Mutations in a minibinder designed against RNA 2',3'-cyclic phosphodiesterase

Target, RNA 2',3'-cyclic phosphodiesterase from Eubacteriales: MRVLQSRLFWAINLPVDLKRKLGNLQSCLKTAPVNIKWVEQHNLHLTVKFLGDVDDSRVSEITRAVNEAAGGLGSFKLELSGIGFFPGPRRPRVIWVGVQGEVHKLRLLHRRVEECMAGLGWDSNSQGFAPHLTLGRLRTPQGGEMLAGKADKLASQLGVIGSLTVSGIDLMKSRLTRNGPVYQVLVSVKI

Starting minibinder, 65 residues: RPFFDSEEITNFYEYFRRFYGPEAEDMDGEEIAELLRAMFRSLSEEFGIFDEEEIEELVALLLEQ

Computed backbone of the complex, before any changes:
């Protein structure tokens, strides 16, 4: 196969100070005896749409489409608060931070990205958006209830962990290395 | 034995209400079902934590809420 492909996704990146606050949160939670693959602090983000393997030749086309669909939406504010689990705190597989604030604008941004990407041949999921900020993935189920107890106490003490002004979205390239994923911003689109 | 216990169902119900509650008030049952399917398929793609049979159980149980 001579076609160069990259593993791409659309995301909202976080400012450095917010990534640091979330990293501190992760450090507090690491005291629980749970086998978790934590998202590295510098990799923390909000995923908007995963694209999978994409021919590198299509990056310009994708960028133009999303710039037309999302451009002029205007910036909006989100708040990060609460710590949750999927499927639930008793048998957790994923630990995440909740997203609040102008979530109606976040849904609109997601819908516009989904619709324009569907026009380019990606599967549309314009109705189903589950916004969350992934902190980590549990490798085994043991200790989940203790982790959930620590998380609940910590989230109650912190209240709003931080806030974010969303002024654009980034096309991210993911490369899996021996030390975990490495993310690179290929393109930024202003909303 | 069911795929999900009552605490897990409550967890997803609260999550759905937080993000989609007002919008869902104008939807019929089939529209809500499709929204829920799409939401859980998104989580499945990201985390690999549900298959289609489990998604259909979640949808059915949440519609009973």
């Amino acid at each position: 196969m001579r076609v160069l492909q990259s593993r791409l996704f659309w995301a909202i990146n976080l400012p450095v100070d917010l990534k640091r606050k979330l990293g501190n949160l992760q450090s507090c939670l690491k005291t629980a005896p749970v086998n978790i693959k934590w998202v590295e602090q510098h990799n923390l983000h909000l995923t908007v749409k995963f694209l999978g393997d994409v021919d590198d030749s299509r990056v310009s086309e994708i960028t133009r489409a999303v710039n037309e669909a999302a451009g002029g939406l205007g910036s909006f504010k989100l708040e990060l608060s609460g710590i949750g689990f999927f499927p639930g705190p008793r048998r957790p597989r994923v630990i995440w931070v909740g997203v609040q604030g102008e979530v109606h604008k976040l849904r609109l941004l997601h819908r516009r990205v989904e619709e324009c990407m569907a026009g380019l041949g990606w599967d549309s999921n314009s109705q189903g958006f589950a916004p969350h900020l992934t902190l980590g993935r549990l490798r085994t189920p043991q200790g989940g209830e203790m982790l959930a107890g620590k998380a609940d106490k910590l989230a109650s003490q912190l209240g709003v962990i931080g806030s974010l002004t969303v002024s654009g979205i980034d096309l991210m390239k993911s490369r899996l290395t021996r030390n975990g994923p490495v993310y690179q911003v290929l393109v930024s689109v202003k909303i | 034995r069911p795929f999900f216990d009552s605490e897990e169902i409550t967890n997803f119900y609260e999550y759905f209400r937080r993000f989609y509650g007002p919008e869902a008030e104008d939807m019929d049952g089939e529209e809500i079902a499709e929204l829920l399917r799409a939401m859980f398929r998104s989580l499945s793609e990201e985390f690999g934590i549900f298959d289609e049979e489990e998604i259909e159980e979640l949808v059915a149980l949440l519609l009973e809420q």

The site on the target comprised a nonpolar patch (F86, V94, W96), a loop running from P87 to the basic pair R90 and R91, and a second loop spanning N125 to H132. Target R93, R107 and R137 added further positive charge. The binder met this surface with its first two helices and the adjoining loops. All structures and effects described here were computed, not measured by experiment. Each candidate was compared with the parent sequence, meaning the best design up to that point.

With L to Y at position 35 and L to M at position 43 in place, predicted binding fell. Both helix 2 residues kept their partners, Y35 lying against target Q127 and M43 against target F86 and A130. Contacts elsewhere were both gained and lost, leaving no clear explanation, and the parent sequence was retained.

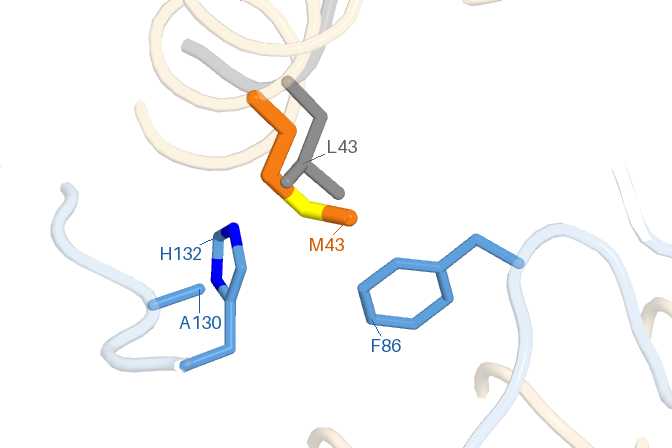
L to M at position 43, with the old side chain in gray, the new one in orange, and target F86, A130 and H132 in blue. In every panel, a dashed line is a polar contact in that particular model; a bond that most other predictions lack is treated as absent in the text.

The computed effect of F to M at position 4, S to Q at position 42 and I to R at position 49 was strongly negative. The candidate could not be placed reliably on the target. In the parent sequence, F4 had rested on target P87, S42 had grazed target N125 and G128, and I49 had leaned on target R93. An arginine beside R93 may have been repelled, although that mutation was not tested alone.

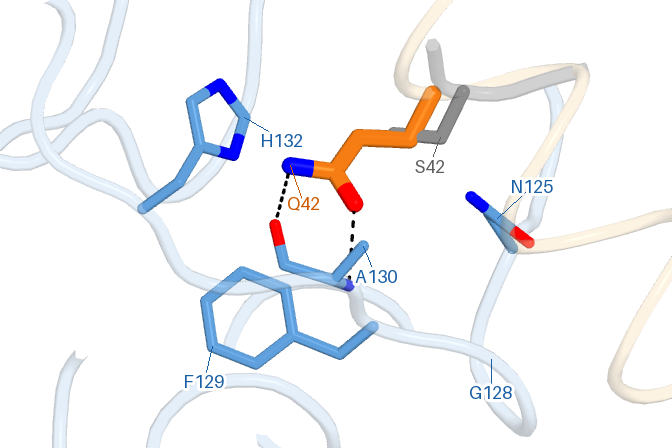
S to Q at position 42, near target N125, G128 and H132.

A candidate combining Y to F at position 15, E to K at position 25 and E to D at position 34 had a predicted advantage over the parent sequence. In helix 1, F15 preserved the ring's contacts with target F86, W96 and A130 while giving up hydrogen bonds to the backbone of target A130 and P131. The hydroxyl thus appeared dispensable. Binder positions 25 and 34 had no persistent target contact before or after, though indirect effects remained possible. All three mutations were carried forward.

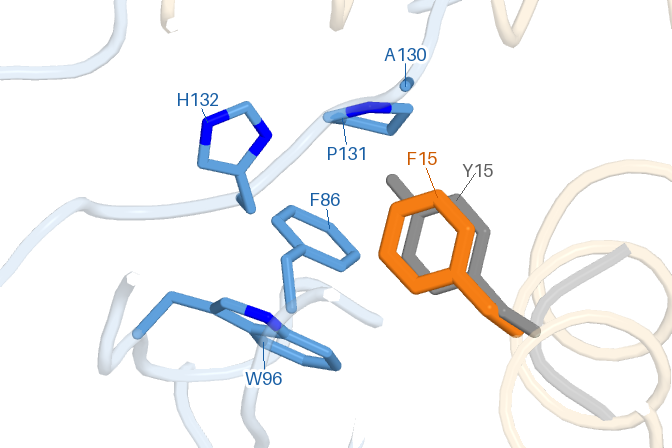
Y to F at position 15, with target F86, W96, A130 and P131.

With F to M at position 12 and I to L at position 49, the binder was predicted to hold the target more tightly. M12 in helix 1 covered target F86 and P87 as the phenylalanine had. In the loop after helix 2, L49 stayed against target F86 and R93 and gained a hydrogen bond from its own backbone to R93. Binder N11 and F50 also settled against target P89 and P87, respectively, suggesting a closer overall fit. Both mutations were kept.

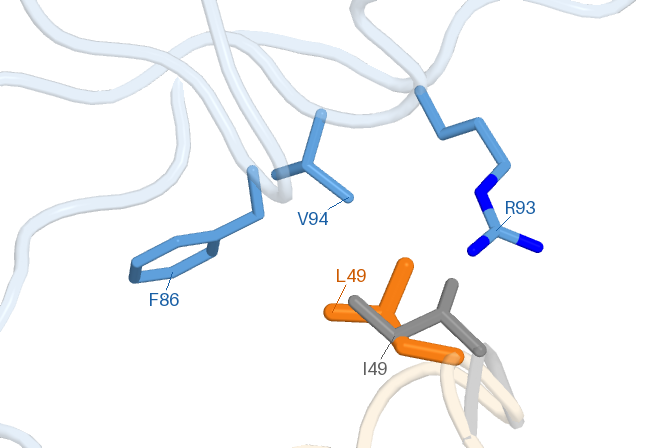
I to L at position 49, beside target F86, R93 and V94.

The sequence containing E to Q at position 8, E to N at position 23 and F to A at position 47 was predicted to bind far more loosely. No dependable model of the complex emerged. The mutations removed the charges that had paired with target R91 and R107, along with a ring seated among target F86, V94, H132, T134 and R137. Any of these losses could have contributed.

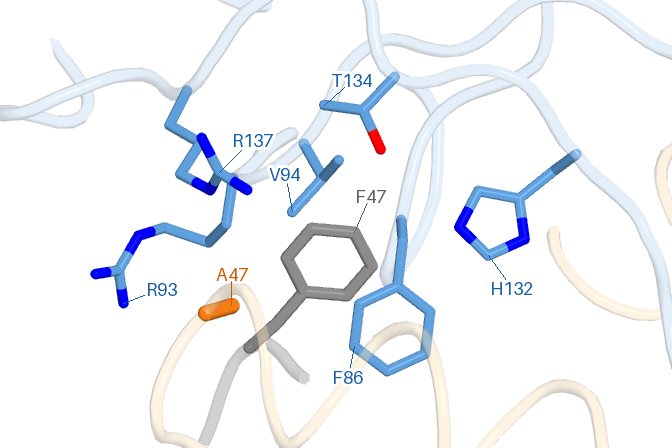
F to A at position 47, among target F86, V94, H132, T134 and R137.

With E to L at position 7 and E to V at position 23 in place, modelled binding fell sharply, and the binder's placement became uncertain. E7 had lain along target P89 and R90, forming a salt bridge with the latter, while E23 had paired with target R107. Nonpolar replacements probably deprived helix 1 of charge attraction at both ends.

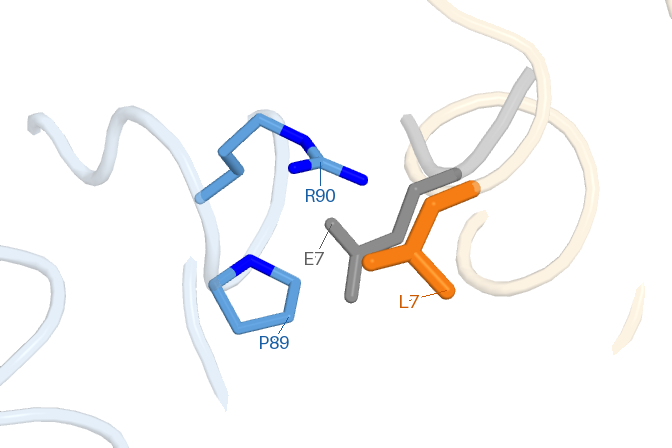
E to L at position 7 near target P89 and R90, with the candidate superimposed on the parent's pose.

The predicted effect of F to L at position 19 and F to Y at position 50 was markedly negative. L19 kept its backbone hydrogen bond to target R107 and touched target A130 and P131, but lost the ring's packing against target V103, R107 and F129. Binder Y50 only skimmed target P87, where the phenylalanine had rested. Poorer packing at either position was a plausible cause.

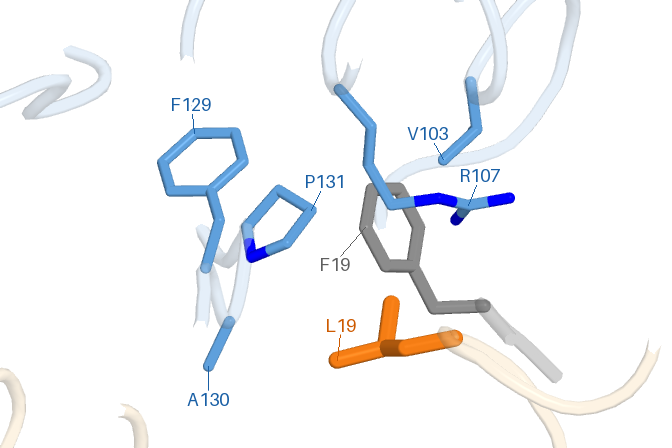
F to L at position 19, with target V103, R107, F129, A130 and P131.

Against a candidate carrying E to K at position 8, R to L at position 41 and L to M at position 43, the parent sequence held a large predicted advantage. The candidate had no well-defined bound arrangement. Previously, E8 had paired with target R91, R41 had brushed target S126, and L43 had contacted target F86 and A130. Charge reversal near R91 was a likely liability, although M43 had also appeared in an earlier unfavorable candidate.

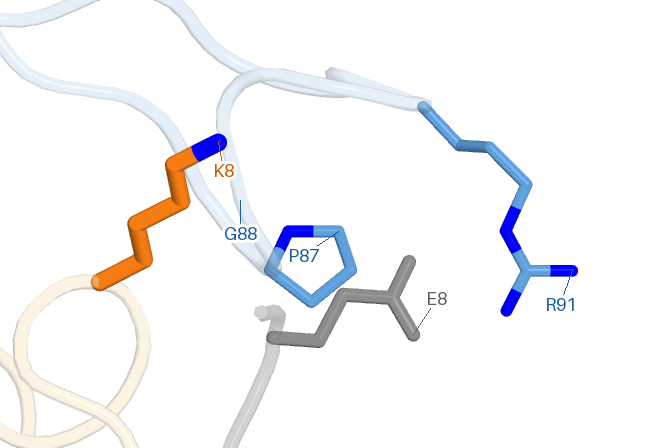
E to K at position 8 near target P87, G88 and R91, with the candidate superimposed on the parent's pose.

Given E to D at position 7 alone, the design was predicted to bind more tightly. The shorter acid retained the contacts with target P89 and R90, including the salt bridge, and added a hydrogen bond to the R90 backbone. Binder D5 also gained a salt bridge with target R91. Aspartate apparently fitted this basic loop better while supplying the same charge, and it entered the parent sequence.

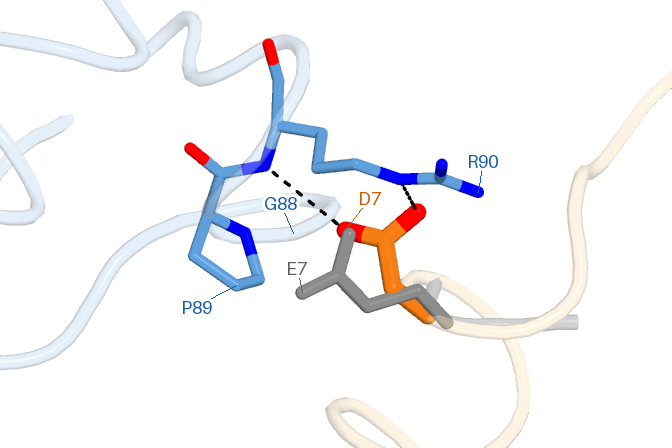
E to D at position 7, beside target G88, P89 and R90.

The sequence containing F to M at position 4 and L to D at position 49 bound far more loosely in the prediction. M4 reached target P87, but D49 left target F86 and R93 for a salt bridge with target R137. The binder shifted, losing the bonds from its D5 to target R91 and from its D7 to the target R90 backbone. The new ion pair seemingly could not replace leucine's packing, although M4 had also been present in an earlier large decline.

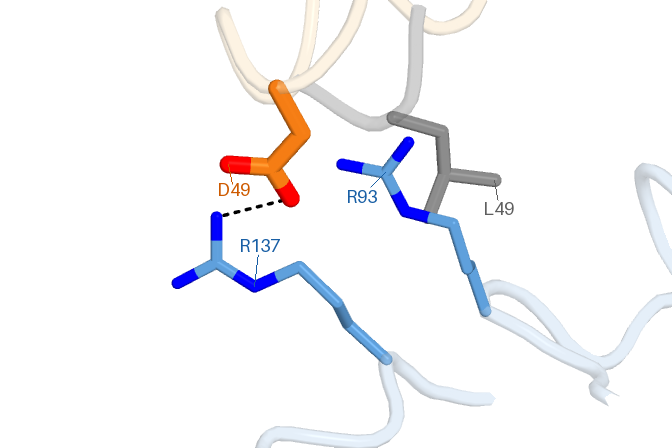
L to D at position 49 near target R93 and R137, with the parent overlaid on the candidate's pose.

With R to K at position 18 and F to L at position 50 in place, expected binding dropped steeply. Either residue at position 18 made only marginal contact with target Q100. Binder position 50 moved from target P87 to F86, the binder shifted, and its F15 lost contact with target F86. These changes pointed tentatively to the missing ring at position 50.

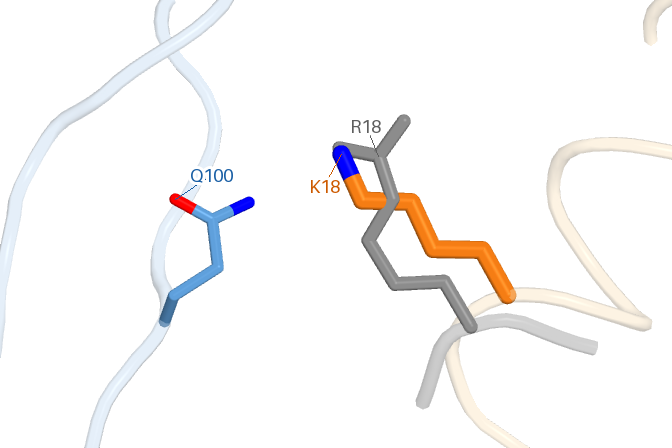
R to K at position 18, near target Q100.

The effect of Y to F at position 20 and F to H at position 47 on computed binding was positive. F20 stayed against target R107 and traded its contacts with target F129, including a hydrogen bond to the backbone, for packing against target G128 and A130. In helix 2, H47 remained among target F86, V94, H132 and T134 and added hydrogen bonds to target H132 and R137. A polar ring plausibly suited this partly polar pocket, but the two contributions were not separated. Both mutations were adopted.

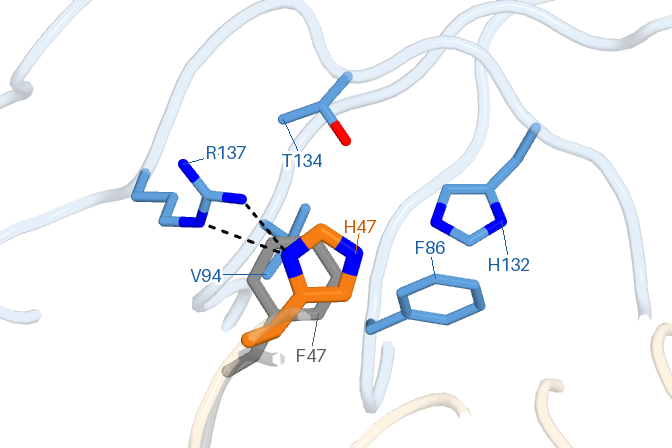
F to H at position 47, among target F86, V94, H132, T134 and R137.

A candidate with F to Y at position 19 and E to Q at position 46 roughly tied with the parent sequence in predicted binding. Y19 gained hydrogen bonds to the backbone of target V99 and P131 but lost contact with target A130. Q46 stayed against target F50, left target T47, and bonded through its backbone to target R137. Gains and losses may have cancelled, and neither mutation was kept.

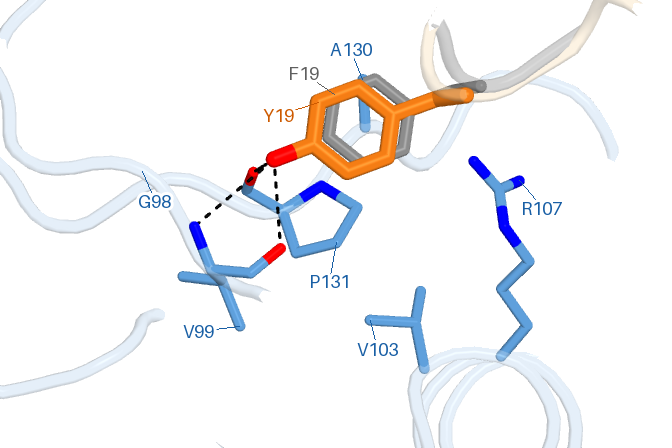
F to Y at position 19, with target V99, R107, A130 and P131.

With D to T at position 5, A to S at position 38 and E to Q at position 46, the design was expected to bind much like the parent sequence. T5 forfeited the salt bridge with target R91, whereas S38 in helix 2 added hydrogen bonds to target N125 and the G128 backbone, perhaps in compensation. Q46 behaved as before. The parent sequence was unchanged.

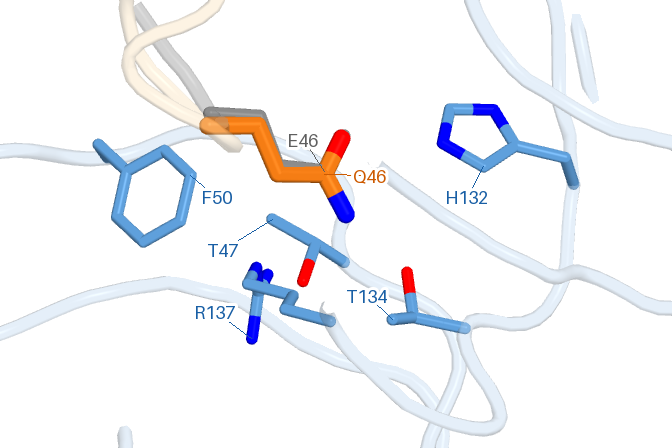
E to Q at position 46, near target T47, F50 and R137.

The sequence containing S to W at position 6, F to E at position 20 and L to K at position 43 was modelled as binding much more loosely. The binder adopted a different pose in which none of the new residues made lasting target contact. S6 had been peripheral, but F20 had lain against target R107, G128 and A130, and L43 against target F86. Placing charges at these packing positions probably disrupted the interface.

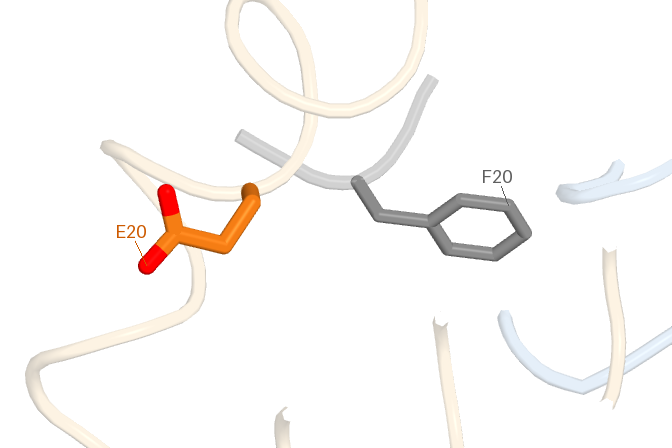
F to E at position 20, with the parent overlaid on the candidate's pose and no target residue near enough to draw.

With R to K at position 18 and E to R at position 45 in place, predicted binding stayed about level. K18 formed a hydrogen bond to target Q100, position 45 exchanged a faint contact with target F50 for one with target D123, and binder D7 lost its salt bridge to target R90. Neither mutation was retained, but the tolerance of K18 here further implicated L50 in the earlier decline.

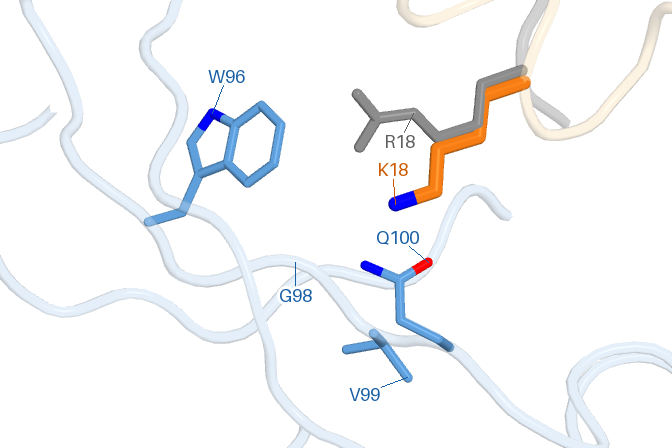
R to K at position 18, with target W96, G98, V99 and Q100.

The best design carried D7, M12, F15, F20, H47 and L49 at the interface, together with K25 and D34, and was predicted to bind far better than the starting minibinder.

Final sequence: RPFFDSDEITNMYEFFRRFFGPEAKDMDGEEIADLLRAMFRSLSEEHGLFDEEEIEELVALLLEQ

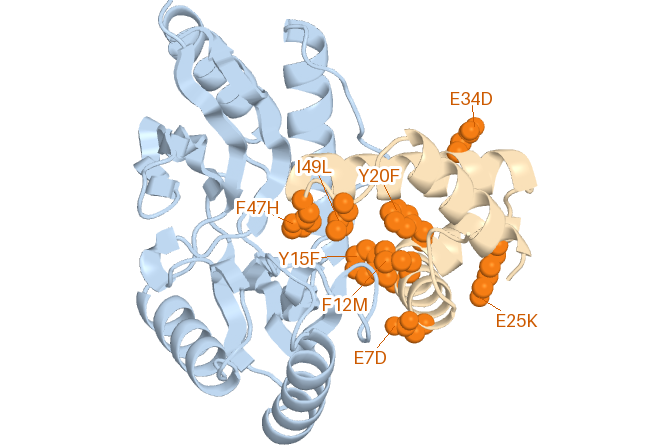
The final complex, with the target in pale blue, the binder in pale orange, and side chains that differ from the start as orange spheres.

Overall, the predictions favored a binder that surrounded target F86 with nonpolar side chains (M12, F15, L43 and L49) and placed a hydrogen-bonding ring, H47, beside target H132 and R137. They favored aromatic residues at binder positions 19 and 20, near target R107 and A130, and phenylalanine at position 50 against target P87. Around this core, acids at binder positions 7, 8 and 23 met target R90, R91 and R107, respectively, with aspartate preferred at position 7, while binder N11 bonded to the target backbone. Binder positions 5, 18, 38, 45 and 46 appeared more tolerant. The changes to avoid, all inferred from combined mutations, were removing or reversing the charges at positions 7, 8 and 23, replacing the rings at 19, 47 or 50 with aliphatic side chains, and introducing charge at 20, 43 or 49.